# Mutating a minibinder against an acyl carrier protein

The target is an acyl carrier protein from a Rhodospirillaceae bacterium.

Target sequence: MTPTETISVMSLKKLTDLFRETFEDESLVLRPDLTARDVEKWDSFNHISLVIGIETIFDITLTTKEISAMGNVGDLIACLQGKDIDIAWGKDRF

Starting binder: SIFFKAVKKIKKAKRKKLRGNNPEGIEGLKQLIEYAKKRDAEGKNELLRIIFDSLIREGYYLEEDVYRIFLENQ

In silico complex, binder last:
Amino acid sequence: MTPTETISVMSLKKLTDLFRETFEDESLVLRPDLTARDVEKWDSFNHISLVIGIETIFDITLTTKEISAMGNVGDLIACLQGKDIDIAWGKDRF
Amino acid sequence: SIFFKAVKKIKKAKRKKLRGNNPEGIEGLKQLIEYAKKRDAEGKNELLRIIFDSLIREGYYLEEDVYRIFLENQ
Repeated sequence: MTPTETISVMSLKKLTDLFRETFEDESLVLRPDLTARDVEKWDSFNHISLVIGIETIFDITLTTKEISAMGNVGDLIACLQGKDIDIAWGKDRF
Repeated sequence: SIFFKAVKKIKKAKRKKLRGNNPEGIEGLKQLIEYAKKRDAEGKNELLRIIFDSLIREGYYLEEDVYRIFLENQ
């Protein structure tokens, strides 16, 4: 496993752990089409909490427009990639 | 971080009791206010308002409690 591959795996794990804690669901698995409608506890406060958590974990800043505009996890990961965060979906499909 | 600890206290207080001056919920809100004020001082002065609105909307706190705790921490 290369250093780059290790960083990408750890970034996705960090994001997954944040989601699980934020939405109080230790079984939650991220997927590109996951939306707030798929997660019962994804309310407006938890949305803000999630975004701030992301800023903290990845040491980035998101605008208020970006905070309000995230529609699914795929959009989120694309946004992070646009800010040069080394994060990617796993290549493994079970 | 102080942000994650604050959110944990707020959620724990919501599961227990929202209206009874829950000490853990008060401490969580205080910590979140301090975090948001620091963020707003470094940029746009909007995060605190957004957080208050969401906490009230989602039923974590009554509006009067949010204002009381905010004023007590000036």

All structures and binding outcomes here are computed predictions, not measurements.

## K9A + G43E

K9A + G43E is predicted to be neutral, so the starting binder remains the reference. Binder position 9 has no stable contact before or after. In the binder's third helix, Glu43 reaches where glycine did not, resting against target Thr63 and Thr64 and hydrogen bonding to the latter. Losses elsewhere, including a salt bridge to target Glu24, may offset this.

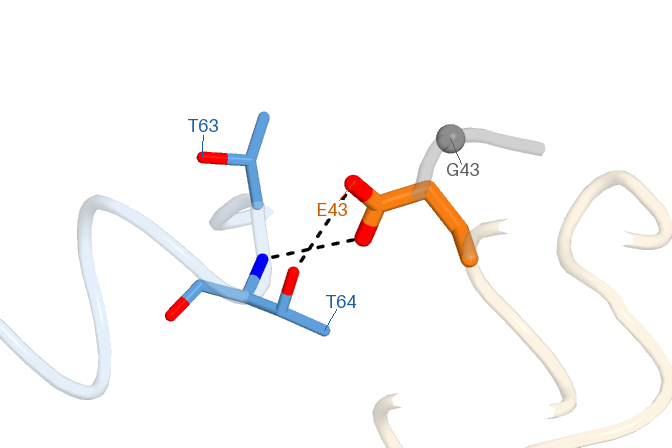
G43E beside target Thr63 and Thr64, with the old binder overlaid on the new pose, the old residue gray, the new orange and the target's residues blue. Here and below, any dashes link polar atoms that lie close in one sampled model; the discussion ignores those that don't recur across predictions.

## I50V + E58R + Y60F

With I50V + E58R + Y60F, predicted affinity falls sharply. No reliable binding pose emerges. In the reference, Ile50 lies against target Ile48, while Glu58 and Tyr60 hydrogen bond to target Ser44 and Asp43, respectively. Arginine might seem a better neighbor for that aspartate, but it cannot accept hydrogen bonds as glutamate does. Any of the mutations could be responsible.

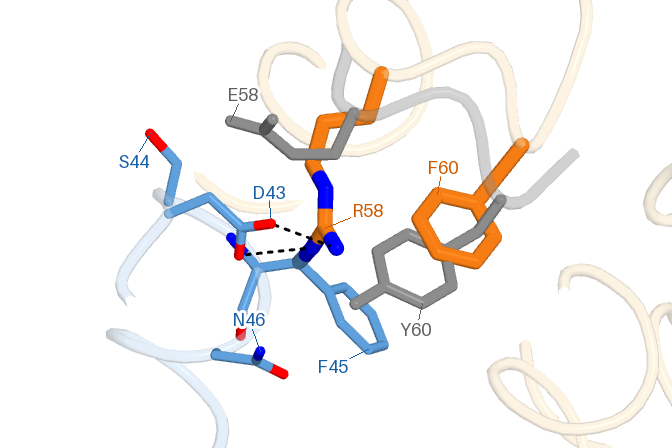
E58R and Y60F with target Asp43, Ser44, Phe45 and Asn46.

## N22D + G25A

N22D + G25A leaves predicted affinity about level and is not kept. Neither binder position, one in a loop and one in the second helix, holds a lasting contact with the target in either form.

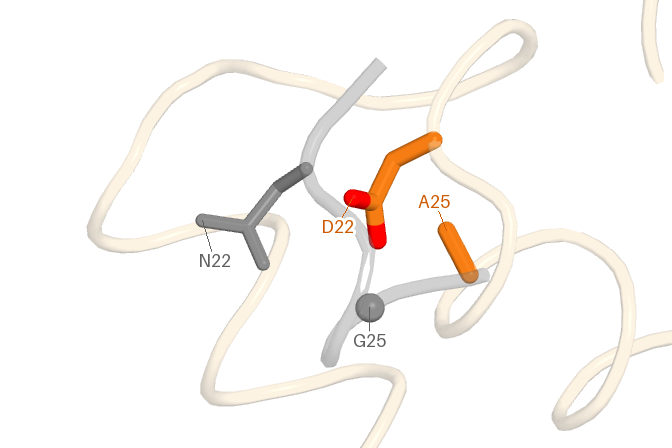
N22D and G25A, with no target residue near enough to draw.

## F3L + S54A + R57K

The F3L + S54A + R57K mutant is expected to be a weaker binder. Leu3 keeps phenylalanine's contact with target Ile52 but not Ser49, and Ala54 still sits against target Ser44 and Phe45. Lys57 only grazes target Ser44, to which arginine hydrogen bonded. That missing bond is one plausible cost.

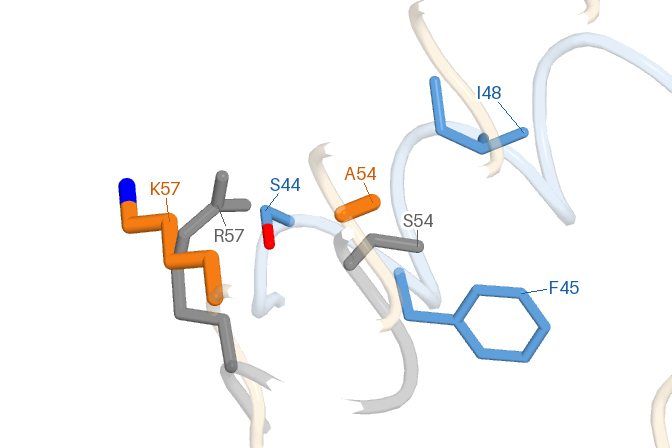
S54A and R57K with target Ser44, Phe45 and Ile48.

## V7L + G43E + I50L

For V7L + G43E + I50L, the predicted effect is positive, and this mutant becomes the reference. In the binder's first helix, valine touched only target Phe45; the longer Leu7 also reaches target Ser49 and Ile52. Glu43 again bonds to target Thr64, and Leu50 trades target Ile48 for Ile67 as the pose shifts. Since G43E brought no net gain alongside K9A, better hydrophobic packing by the leucines may be the difference.

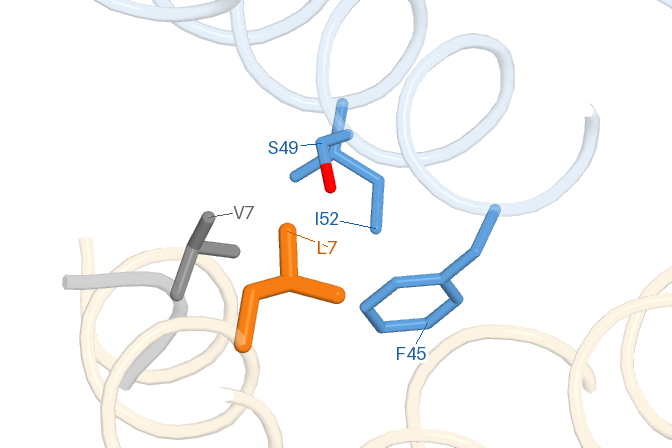
V7L with target Phe45, Ser49 and Ile52.

## Y35W + R39Y + E46D

Y35W + R39Y + E46D is predicted to be deleterious. Trp35 retains tyrosine's contact with target Ile52 but loses its hydrogen bond to target Glu55. Tyr39 gives up arginine's salt bridge to that glutamate and its bond to the target Leu62 backbone. The shorter Asp46 no longer reaches target Thr64. Together they appear to dismantle a polar network.

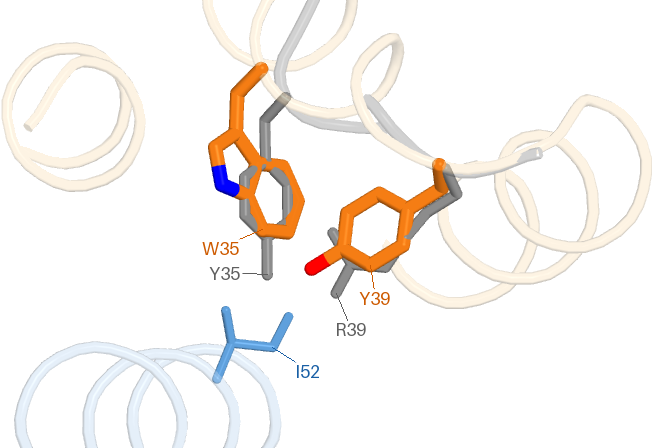
Y35W and R39Y with target Ile52, the old binder overlaid on the new pose.

## L32I + L55H

L32I + L55H is expected to give a much weaker binder. The mutant cannot be placed reliably on the target. Leu32 only brushed target Phe45 and Ile52, whereas Leu55 sat against the Phe45 ring, where a more polar histidine may fit poorly.

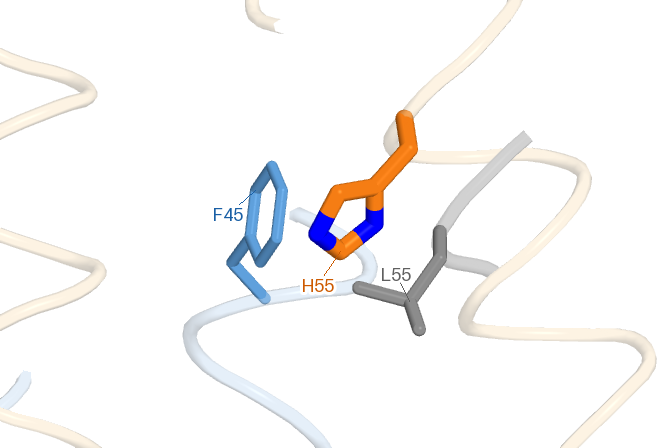
L55H beside target Phe45.

## F3L + N22D

With F3L + N22D, predicted affinity rises, and both mutations are carried forward. In the current pose Phe3 hardly reaches target Ile52, while Leu3 settles against it. Binder position 22 stays off the interface. Leucine is the likelier contributor, although its earlier appearance in a mutant predicted to be weaker suggests that context matters.

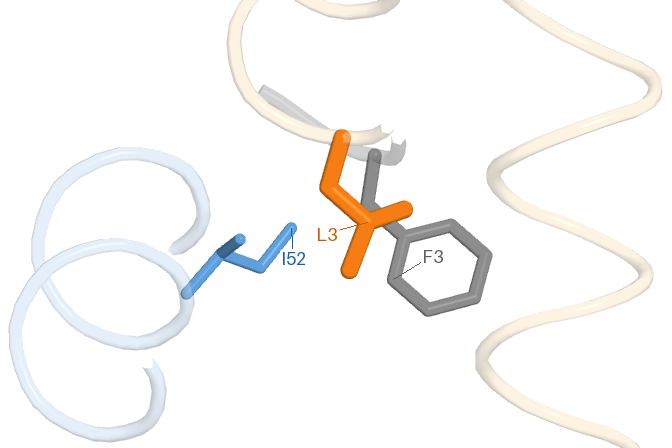
F3L beside target Ile52.

## F4R + E46I

The predicted effect of F4R + E46I is neutral, and the reference stands. In the first helix, Arg4 drops phenylalanine's contact with target Gly53, keeps target Thr56 and adds a salt bridge to target Glu21. Ile46 touches target Thr64 as glutamate did, while binder Glu43 loses contact with target Thr63.

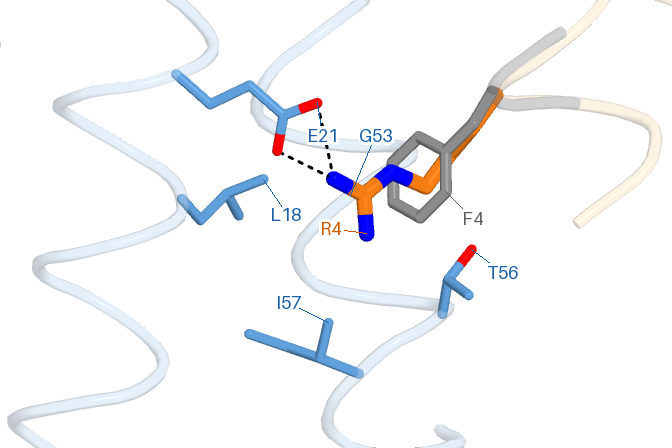
F4R with target Leu18, Glu21, Gly53, Thr56 and Ile57.

## F4N + E43M

F4N + E43M has a strongly negative predicted effect. No dependable pose is found. Asparagine offers less surface than Phe4 presented to target Gly53 and Thr56, and methionine is a poor substitute for Glu43 in hydrogen bonding to target Thr64. Either could matter.

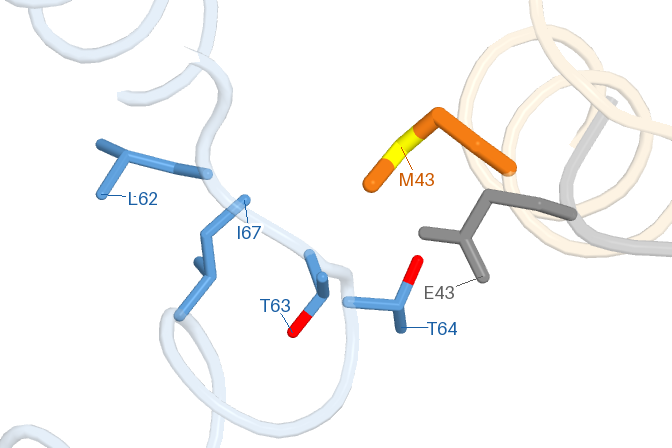
E43M with target Leu62, Thr63, Thr64 and Ile67.

## K11L + L32E + L47F

K11L + L32E + L47F is predicted to be highly deleterious. The binding pose becomes uncertain. Leucine cannot reproduce Lys11's hydrogen bond to target Asn46, and Glu32 puts a charge where leucine met target Phe45. Phe47 adds bulk where leucine skimmed target Thr64 and Ile67. Their separate effects are unknown.

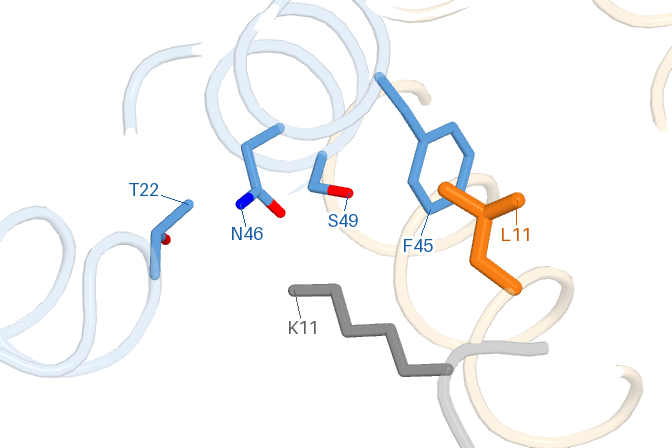
K11L with target Thr22, Phe45, Asn46 and Ser49, the mutant overlaid on the reference pose.

## F4R + N73S

F4R + N73S is expected to be a stronger binder and becomes the reference. Arg4 again exchanges contact with target Gly53 for a salt bridge to target Glu21, and this time binder Lys8 joins that pairing. Position 73, in the binder's fourth helix, makes no stable contact either way. Charge complementarity is a reasonable explanation, with the earlier benefit perhaps masked by E46I, but an indirect effect of Ser73 remains possible.

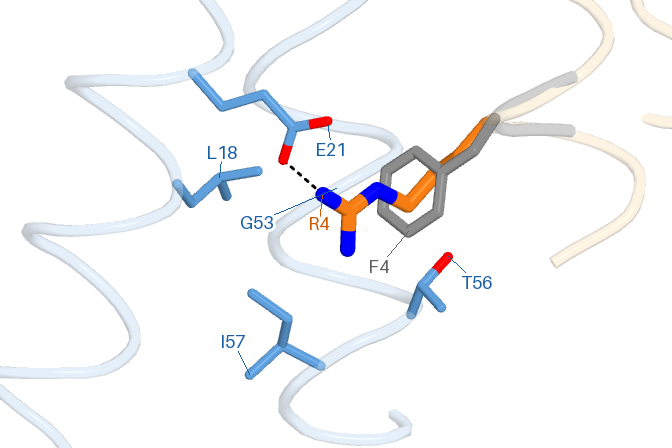
F4R with target Leu18, Glu21, Gly53, Thr56 and Ile57.

## I10L + E58M

Under I10L + E58M, predicted affinity falls steeply. Leu10 preserves isoleucine's contact with target Phe45. Met58 also touches that ring, but loses glutamate's hydrogen bonds to target Ser44, including the one to its backbone. Those bonds seem worth more than relief from the like charge of target Asp43.

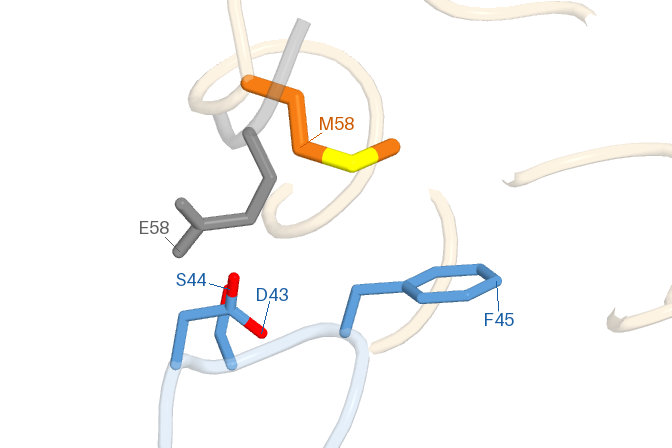
E58M with target Asp43, Ser44 and Phe45.

## L7D + K11H

The L7D + K11H mutant is expected to be a far weaker binder. Both positions disengage: Leu7's packing on target Phe45, Ser49 and Ile52 disappears, as do Lys11's contacts with target Phe45 and Asn46. Aspartate is probably too costly to bury against this largely nonpolar patch.

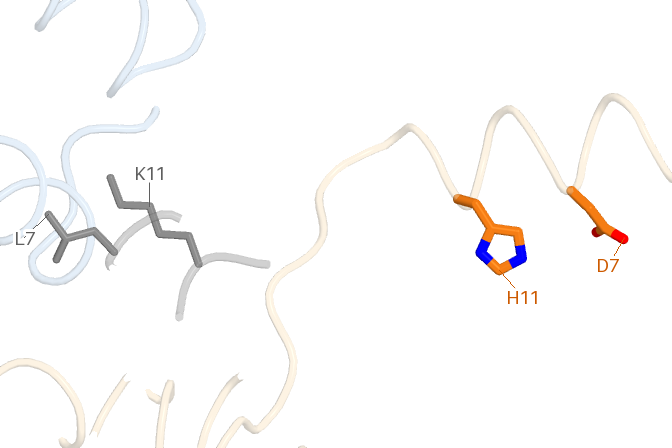
L7D and K11H, the old binder overlaid on the new pose, with no target residue near enough to draw.

## S1L + E58H

For S1L + E58H, the predicted effect is strongly negative. The binder's first residue only grazes target Thr56 in either form. His58 still hydrogen bonds to target Ser44, but loses the backbone bond and the contact with target Phe45. As with methionine, this suggests that glutamate's hold on the backbone matters.

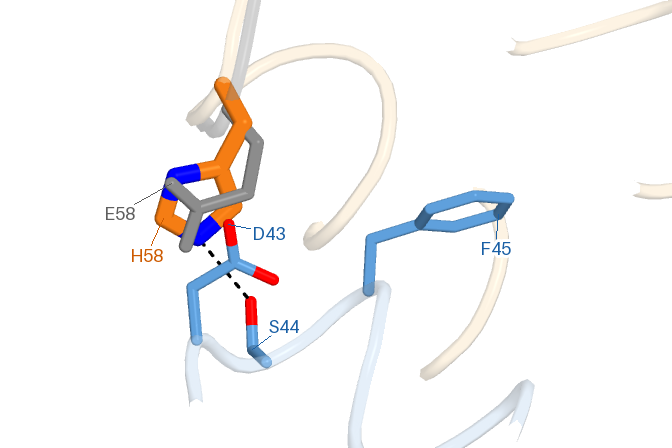
E58H with target Asp43, Ser44 and Phe45.

## E43N + L47F + R57I

E43N + L47F + R57I makes predicted affinity fall a long way. Asn43 loses glutamate's grip on target Thr63 and Thr64, and Ile57 cannot keep arginine's hydrogen bond to target Ser44. Phe47 swaps target Thr64 for Ile52 and Ile67, but this hydrophobic contact apparently does not compensate.

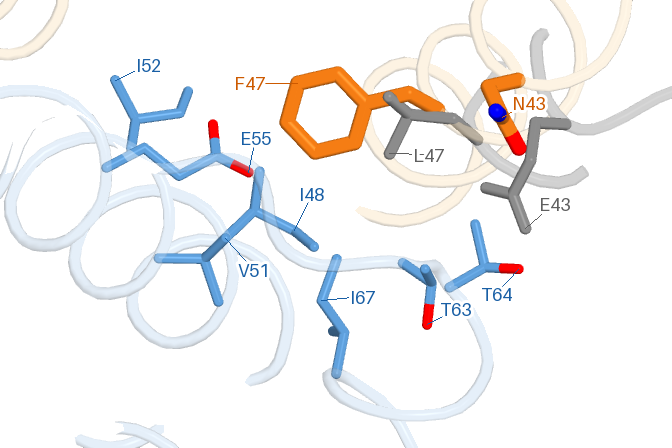
L47F and E43N with target Ile48, Val51, Ile52, Glu55, Thr63, Thr64 and Ile67.

## E43D + L55F

E43D + L55F is predicted to be very deleterious. Binder Asp43 still hydrogen bonds to target Thr64, though it loses glutamate's packing there and on target Thr63. Phe55 keeps target Phe45 and adds Ile48, while binder Leu32 and Ser54 come away from Phe45. Crowding is possible, but the contacts do not clearly explain so large a drop.

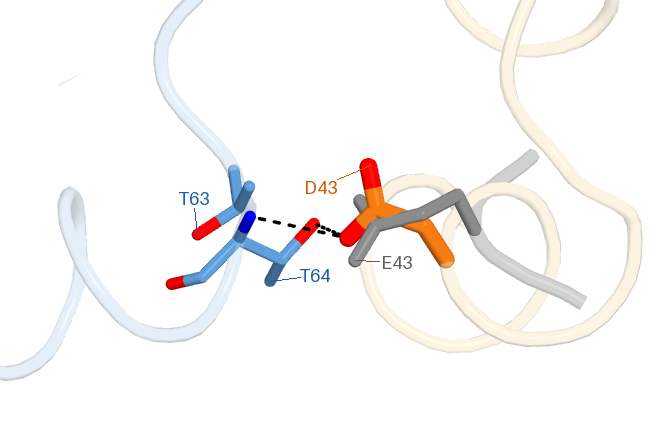
E43D with target Thr63 and Thr64.

## What this target wants from a binder

The best design carries F3L + F4R + V7L + N22D + G43E + I50L + N73S. It is expected to be a much stronger binder than the starting sequence, and its interface is modelled with confidence.

Final binder: SILRKALKKIKKAKRKKLRGNDPEGIEGLKQLIEYAKKRDAEEKNELLRLIFDSLIREGYYLEEDVYRIFLESQ

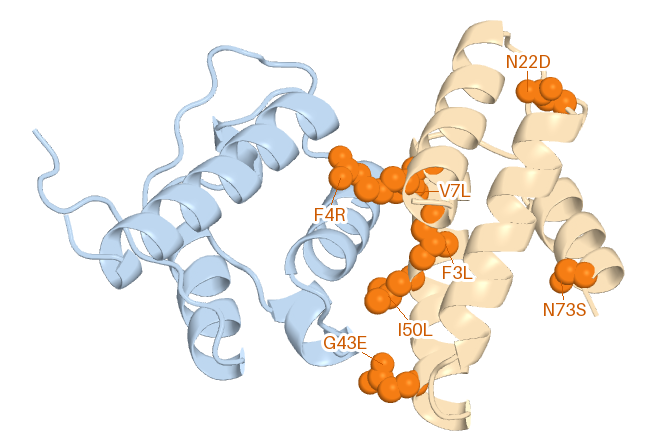
The final complex, with the target pale blue, the binder pale orange and side chains that differ from the start as orange spheres.

The predictions favor a hydrophobic center around target Phe45 and Ile52. Binder Leu7 spans both, Leu3 covers Ile52, and Ile10, Leu32, Leu55 and Tyr60 surround the ring. Leu50 and Leu47 pack on target Thr64.

Around that center, the models favor specific polar partners. Binder Arg4 and Lys8 pair with target Glu21, Lys11 bonds to target Asn46, and Tyr35 and Arg39 engage target Glu55. Binder Glu43 holds target Thr64, while Arg57 and Glu58 hold target Ser44.

Because mutations came in groups, the warnings are inferences. The predictions argue against acidic residues at binder positions 7 and 32, aromatic replacements at 47 and 55, and shortening Glu43 or removing its charge. They also favor keeping Glu58 despite its acidic neighbor on the target: every mutant that replaces it is predicted to bind far more weakly.